Engineer: Which surface of the target does this minibinder cover?

Analyst: A patch of short helices and loops on a 4Fe-4S ferredoxin-type domain-containing protein from Bacillota, contacted by the binder's first two helices. Every structure and outcome here is a computed prediction, untested by experiment.

Engineer: The target sequence is: MKQIMVHLEKCNGCMTCTLACAAAHSLSGTITGAMAEGVKPRLWVEAVKGRPVPLLCRHCEEPACVEACMAGAMQKDPVTGNVSNEGNEQTCVGCWMCIMACPYGAIIQSEGVGGQPRVALKCDLCRDREVPACVASCPTRALEFVEVDDFAGKKRKEAARPIAEAV

The starting binder is: VRHRYDFEVSARFLRQMVREAIEAYRDGNVEVARELLRHILMRFDAIVRRGNPEDRAMLAHMLEMLQHAFGDTGDPEIQRILRRLERLV

Computed backbone of the complex, before any changes:
């Protein structure tokens, strides 16, 4: 199962990923259209000790948000690993238990635009896309959509390169 | 080549940002245009830091589009953003 993995050292804080995410989840498919529609991004970049840190849902193996959701709306897809409250038989009732339970702050309220009731909103891995919009838009490749063990392998190869080049 | 794929996808989104900023300005949505231009500036900086000569040529073309669309603006922030973009390229 692939996850959105972060190379913290490569992020420059440009915020493009949040614009791309909002556009990808808008009716219009555009950045300005997403603004007019009130579409919120489903990932964030926070400044921590002067460094940008992308923060997003990790689609956990044992998701606290699923355990906290008493309505049964939040579920983990056993095939894709996607954790979502969208497209399931049970619907979100807006109790916010999943927001309180997420250790990464990766779940927010929807906008409630047009009189629609607010529900929990979170990353859905852009299931209609081959590559998540945030990953595709990243100019520094700080975000990748890969298997977790493949990411670990890439980190080892990057760590080994300066050693090999010194020989 | 993996880096070629990333370049083409990244260039497409930058072109979208540029097009949308220009369209917002033409529609009288100056505040939206300014917000997009601030993001465009940060994205230019990120791309320049990669140090790829092909990126520089693409950025120069995007800057020419922005200069054409915003060159006569009276907006001091847009003028400042354009000058900063010029220094990056």
């Amino acid at each position: 199962m692939k996850q959105i993995m972060v190379h913290l050292e490569k992020c420059n804080g440009c915020m493009t990923c949040t614009l791309a995410c909002a556009a990808a989840h808008s009716l219009s498919g555009t950045i300005t259209g997403a603004m007019a529609e009130g579409v919120k991004p489903r990932l964030w970049v926070e400044a921590v000790k002067g460094r940008p840190v992308p923060l997003l849902c990790r689609h956990c193996e044992e998701p606290a948000c699923v355990e906290a959701c008493m309505a049964g709306a939040m579920q983990k897809d056993p095939v894709t690993g996607n954790v979502s409250n969208e497209g399931n038989e049970q619907t979100c009732v807006g109790c916010w238990m999943c927001i309180m339970a997420c250790p990464y702050g990766a779940i927010i309220q929807s906008e409630g635009v047009g009189g629609q009731p607010r529900v929990a909103l979170k990353c859905d891995l852009c299931r209609d896309r081959e590559v998540p919009a945030c990953v595709a838009s990243c100019p520094t490749r700080a975000l990748e959509f890969v298997e977790v063990d493949d990411f670990a392998g890439k980190k080892r190869k990057e760590a080994a390169r300066p050693i090999a080049e010194a020989v | 080549v993996r880096h070629r794929y990333d370049f083409e996808v990244s260039a497409r989104f930058l072109r979208q940002m540029v097009r949308e900023a220009i369209e917002a300005y033409r529609d009288g949505n100056v505040e939206v245009a300014r917000e997009l231009l601030r993001h465009i500036l940060m994205r230019f900086d990120a791309i320049v830091r990669r140090g790829n000569p092909e990126d520089r040529a693409m950025l120069a073309h995007m800057l020419e589009m922005l200069q054409h669309a915003f060159g006569d603006t009276g907006d001091p922030e847009i003028q400042r953003i354009l000058r900063r973009l010029e220094r990056l390229v």

Taking that as the working design, what does a mutant with Phe13 to Trp, Leu36 to Ala and His39 to Phe do?

Analyst: The predicted effect is strongly negative, and no reliable pose emerges. In the starting binder, Phe13 on the first helix nestles among target Thr16, Leu19, Ala20, Ile31 and Ser137, while Leu36 and His39 on the second meet target Ile31 and Leu19. Tryptophan may be too bulky, but the three changes can't be separated.

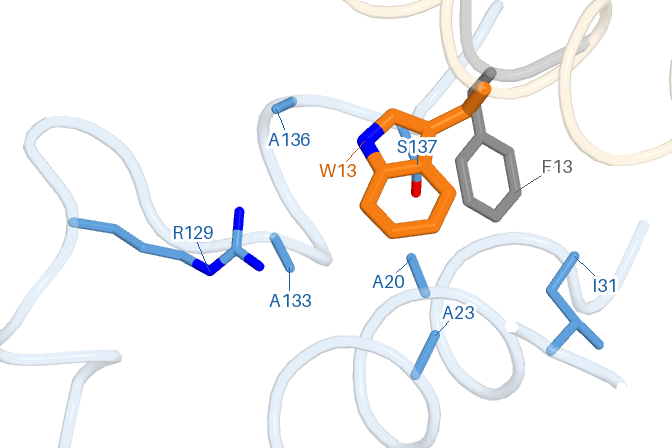
Phe13 to Trp, overlaid on the starting pose near target Ala20, Ile31 and Ser137, with the old side chain gray, the new orange and target residues blue. Only one of the repeated predictions is pictured each time, with dashes for its possible hydrogen bonds; the discussion ignores those that don't recur across predictions.

Engineer: What about Val9 to Leu with Glu20 to Met?

Analyst: Strongly negative as well, with the predicted placement uncertain. Binder Val9 rests on target Ala136, and Glu20 hydrogen-bonds to the backbone of target Ile31 and Thr32. Methionine can't replace those bonds, which plausibly explains the loss.

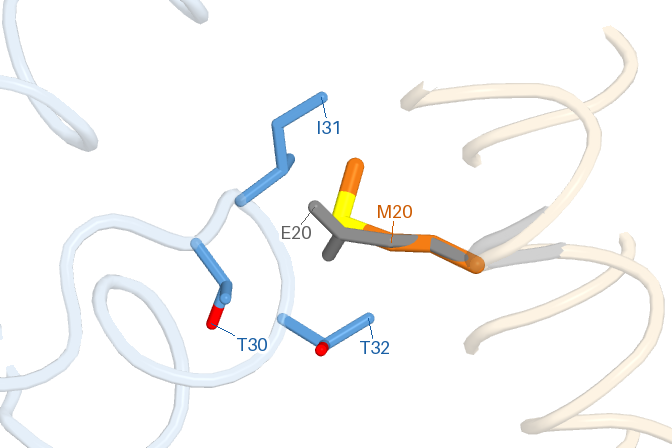
Glu20 to Met, overlaid on the starting pose beside target Thr30, Ile31 and Thr32.

Engineer: And Met42 to Pro with Arg49 to Leu?

Analyst: The predicted effect is negative, without a trustworthy pose. Binder Met42 lies against target Cys14, whereas Arg49 only grazes target Asn12. Proline lacks a backbone hydrogen-bond donor and may distort the second helix.

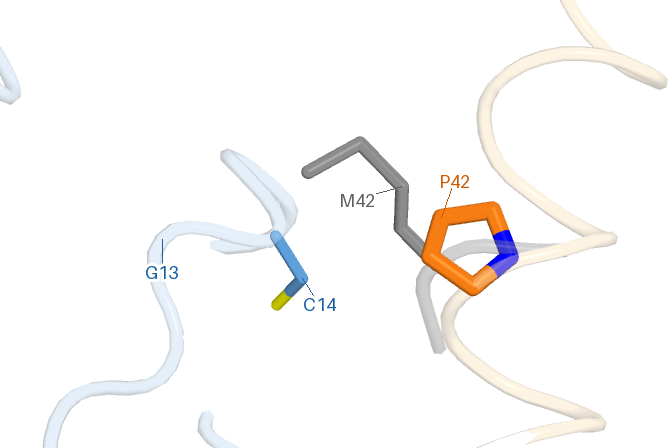
Met42 to Pro beside target Gly13 and Cys14.

Engineer: How do Asp6 to Arg and Phe13 to His fare?

Analyst: They have a large negative effect, and the prediction settles on no dependable pose. Binder Asp6 forms a salt bridge with target Arg141, so arginine would bring like charges together. Histidine also puts a polar ring in Phe13's largely hydrophobic site. Either could be responsible.

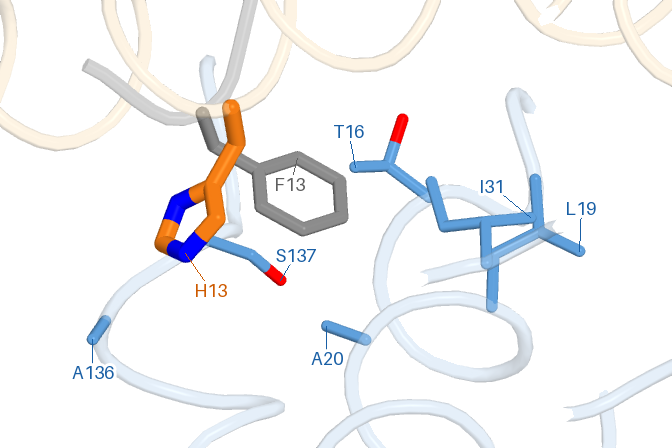
Phe13 to His among target Thr16, Leu19, Ala20 and Ile31.

Engineer: Suppose we take Val9 to Phe, Glu35 to Asp and Asp45 to Glu.

Analyst: The predicted effect is neutral. Phenylalanine leans on target Ala136 as valine does, so binder position 9 seems to have room to spare. The new acidic side chains, both on the second helix, find no lasting partner.

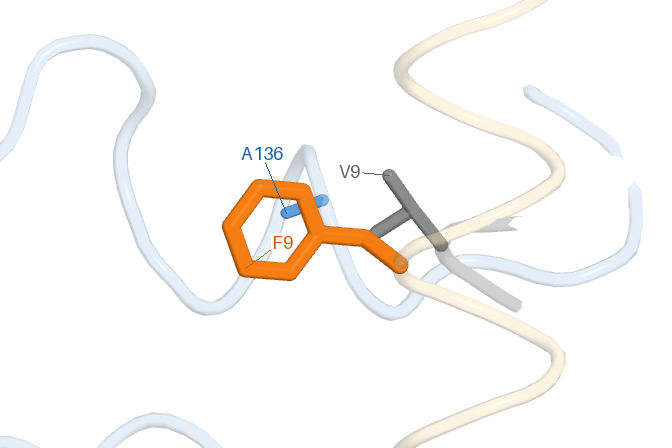
Val9 to Phe beside target Ala136.

Engineer: What comes of Arg43 to Met with Asn52 to Asp?

Analyst: A large positive effect is predicted, and this becomes the working design. Binder Arg43, on the second helix, hydrogen-bonds to target Thr16 and the Ser137 backbone. Methionine gives up those bonds but still fits against target Thr16 and Pro139, and binder Ser10 gains a backbone hydrogen bond with target Ala136. Avoiding a partly buried charge may help. Position 52 sits in a loop without steady target contact, though its share isn't isolated.

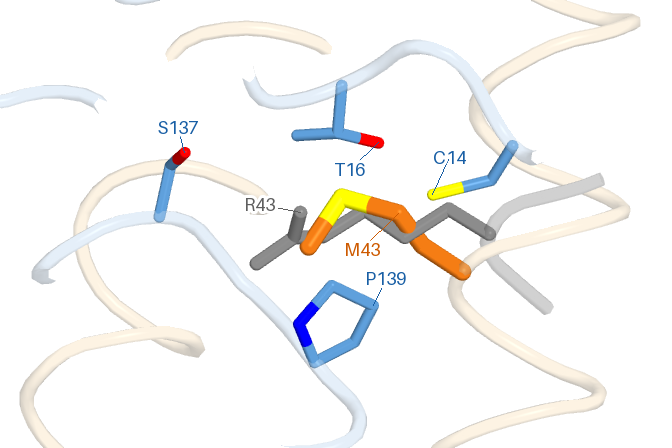
Arg43 to Met near target Cys14, Thr16, Ser137 and Pro139.

Engineer: From there, what about Asp6 to Gln, Glu35 to Ile and Ile47 to Val?

Analyst: Their predicted effect is negative. Glutamine loosens binder position 6's contact with target Arg141, although binder His3 gains a hydrogen bond there. The new isoleucine only brushes target Met35, and valine, like Ile47, hardly reaches target Pro139. These small shifts don't clearly explain the loss.

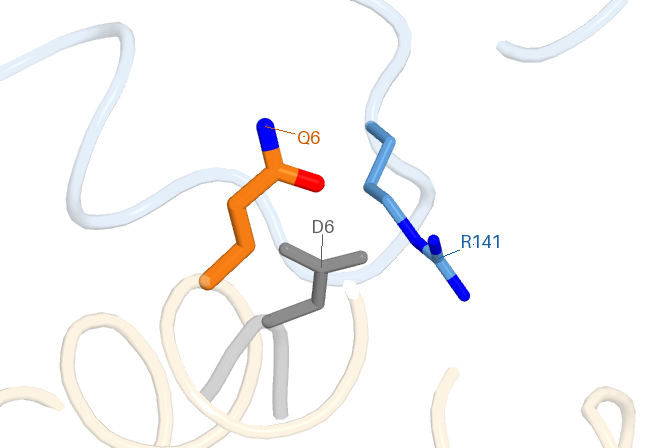
Asp6 to Gln beside target Arg141.

Engineer: And Met43 to Ala with Thr73 to Ser?

Analyst: The prediction is essentially unchanged, so Met43 stays. Alanine loses most of the packing with target Thr16 and Pro139, while binder Ile47 closes on that proline. Binder position 73 is a loop residue with no steady contact. This suggests the earlier gain owes more to removing arginine, or adding Asp52, than to methionine itself.

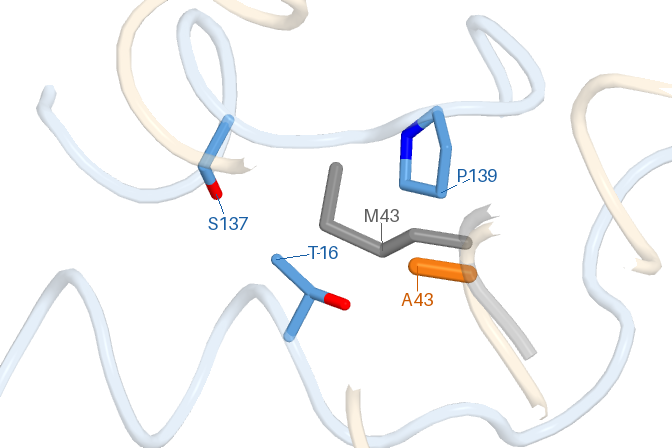
Met43 to Ala near target Thr16, Ser137 and Pro139.

Engineer: What happens with Gln16 to Leu, Leu36 to Pro and Met42 to Trp?

Analyst: The effect is strongly negative, with no credible predicted pose. Leucine can't make binder Gln16's hydrogen bond to the backbone of target Gly29, proline may bend the second helix, and tryptophan may crowd target Cys14, where Met42 fits.

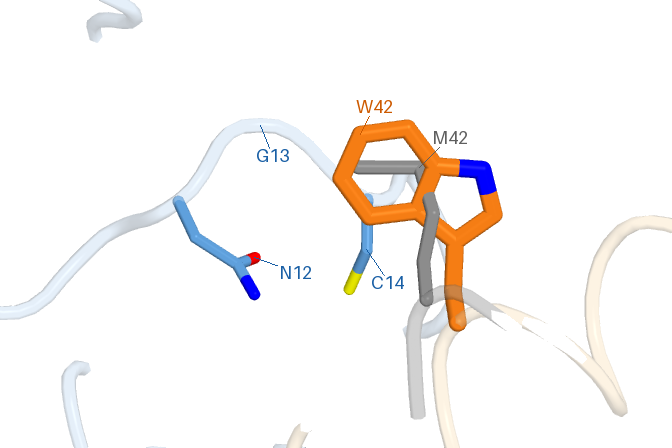
Met42 to Trp beside target Asn12, Gly13 and Cys14.

Engineer: How about Phe7 to Asn with Ile47 to Phe?

Analyst: That mutant is neutral in the prediction and isn't kept. Binder Phe7, on the first helix, has no steady partner, whereas asparagine hydrogen-bonds to target Arg141. The ring at position 47 presses on target Pro139. Added contacts evidently needn't improve a design.

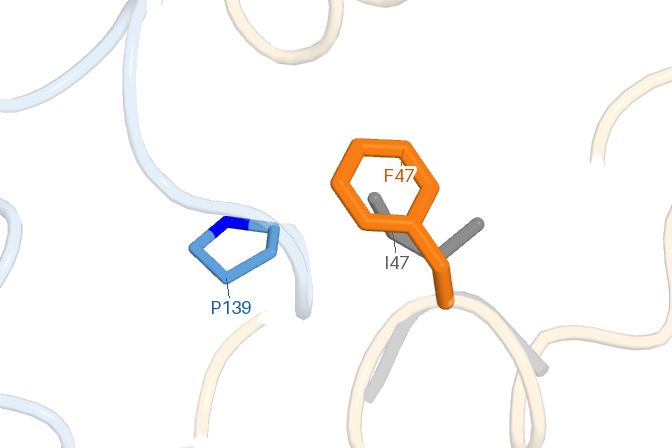
Ile47 to Phe beside target Pro139.

Engineer: And Asp6 to Trp, Phe13 to Met and Val32 to Asn?

Analyst: A large negative effect is predicted. Tryptophan keeps contact with target Arg141, and asparagine skims target Thr32 and Met35 as valine does. Methionine, however, misses target Leu19, which Phe13 reaches. Binder Ser10 also loses its backbone bond, and binder Met17 leaves target Ile31. Every replacement of Phe13 so far accompanies a large loss, suggesting that its flat hydrophobic ring matters, though it never changes alone.

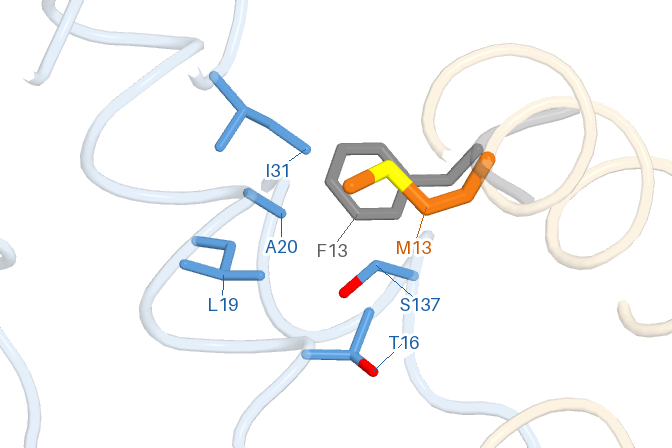
Phe13 to Met among target Thr16, Leu19, Ala20 and Ile31.

Engineer: What do His39 to Tyr and Ile47 to Phe give?

Analyst: The predicted effect is negative. Tyrosine covers target Met15 and Leu19 just as histidine does in the working design, and phenylalanine adds contact with target Pro139. The contacts don't account for the decline.

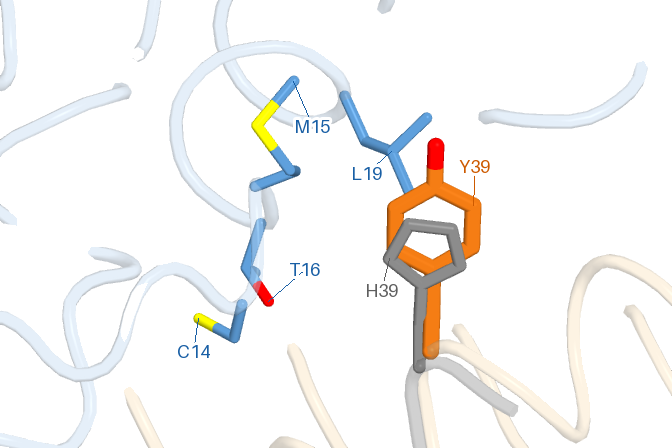
His39 to Tyr near target Cys14, Met15, Thr16 and Leu19.

Engineer: And Asp6 to His with Glu35 to Lys?

Analyst: Here the predicted effect is positive, and both changes enter the working design. Binder position 6 lets go of target Arg141, so an acid there appears dispensable. Lysine lightly touches target Met35, and binder His39 gains packing and a hydrogen bond with target Thr16. The benefit may be indirect, through how the second helix sits.

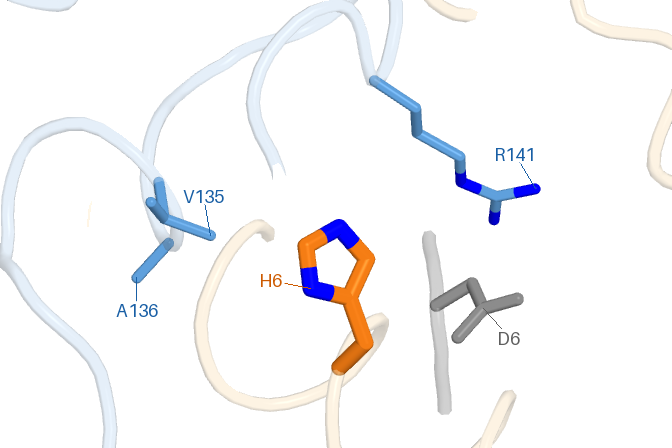
Asp6 to His near target Val135, Ala136 and Arg141.

Engineer: What about Arg4 to Ser, His6 to Pro and Ser10 to Ala?

Analyst: Together they are negative in the prediction. Binder position 4, in a loop, stays clear of the target, and proline just grazes target Ala136. Alanine makes the backbone bond to Ala136 and sits against target Ser137, where serine has only light contact. But binder His39 loses target Thr16, and binder Arg50 loses its packing with target Arg141. Proline may be shifting the start of the first helix.

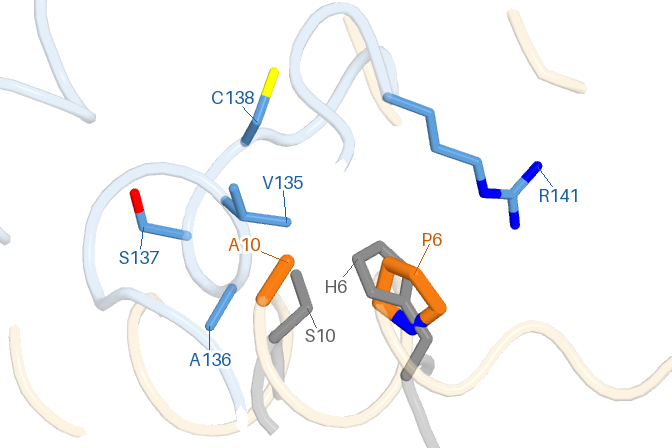
Ser10 to Ala and His6 to Pro near target Ala136, Ser137 and Arg141.

Engineer: How do Phe7 to Glu, Val9 to Leu and His39 to Tyr turn out?

Analyst: The predicted effect is positive, so the working design takes all three. Glutamate gives binder position 7 a salt bridge with target Arg141, and leucine extends beyond target Ala136 to Val131. Tyrosine drops histidine's hydrogen bond but spreads over target Cys14, Met15, Thr16 and Leu19. Since Tyr39 also appears in a poorer mutant, its value may depend on context. Leu9's presence here points to losing Glu20 as the likelier problem in their earlier pairing.

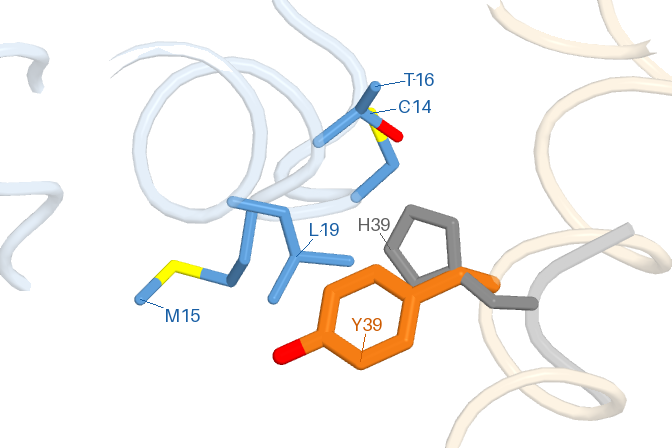
His39 to Tyr against target Cys14, Met15, Thr16 and Leu19.

Engineer: And Ser10 to Ala with Ile47 to Phe?

Analyst: No real effect is predicted, and neither is kept. The bond from binder position 10 to target Ala136 survives, as expected for one joining two backbones. Phenylalanine again meets target Pro139 without evident benefit.

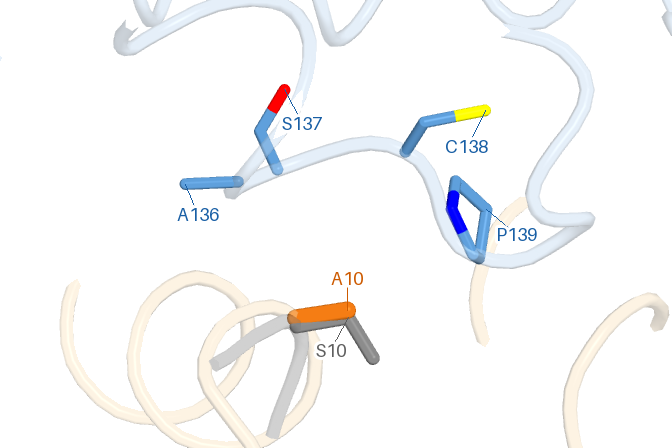
Ser10 to Ala near target Ala136, Ser137 and Cys138.

Engineer: What about Ala11 to His with Ile47 to Phe?

Analyst: The predicted effect is neutral, leaving the working design alone. Binder position 11, on the first helix, engages nothing either way, and phenylalanine rests on target Pro139. Binder Asp52 gains a salt bridge with target Arg141, but binder Arg50 nears that same positive charge and Phe13 loses target Thr16, so gains and losses may cancel.

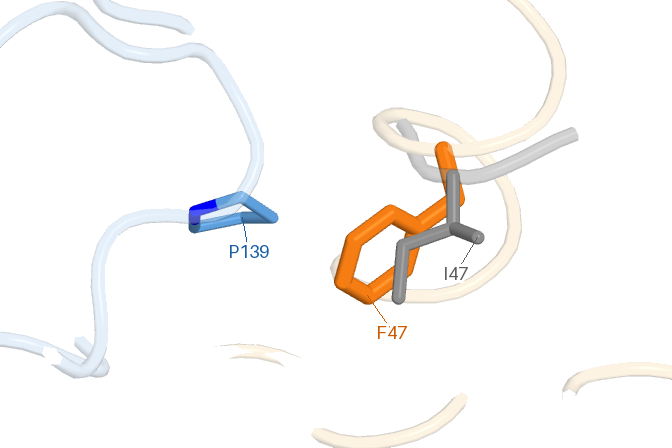
Ile47 to Phe next to target Pro139.

Engineer: Which design is best overall?

Analyst: The one carrying His6, Glu7, Leu9, Lys35, Tyr39, Met43 and Asp52. Its predicted interface is confident, and the computed effect relative to the start is strongly positive.

Its sequence is: VRHRYHEELSARFLRQMVREAIEAYRDGNVEVARKLLRYILMMFDAIVRRGDPEDRAMLAHMLEMLQHAFGDTGDPEIQRILRRLERLV

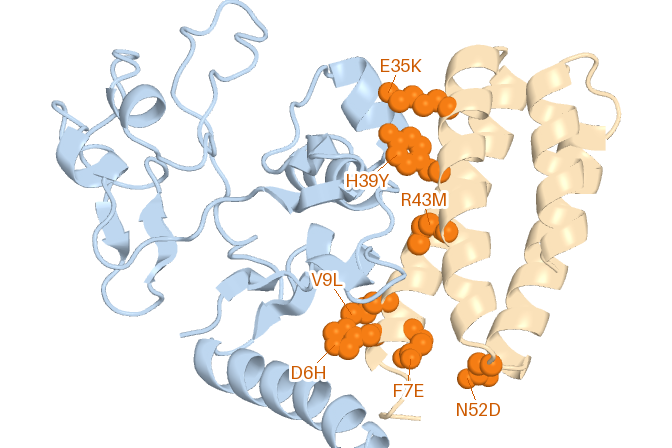
The final complex, with the target pale blue, the binder pale orange and side chains that differ from the start as orange spheres.

Engineer: So what does this target want from a binder?

Analyst: The predictions favor a hydrophobic center with polar anchors around it. On the binder's first helix, that means Phe13 against target Leu19, Ala20 and Ile31, Met17 also on Ile31, and Glu20 bonding to the backbone of target Ile31 and Thr32. A hydrophobic residue at binder position 9 covers target Ala136, a small one at 10 sits where the backbones meet, and Glu7 pairs with target Arg141.

On the second helix, they favor Met42 against target Cys14, an uncharged residue such as methionine or alanine at 43, facing target Thr16 and Pro139, and histidine or tyrosine at 39, over target Leu19. Extra bulk at binder position 47 brings no evident gain. Because the changes come in groups, the cautions are inferences, but the predictions argue against replacing Phe13 or Glu20, keeping arginine at 43 and putting proline in either helix.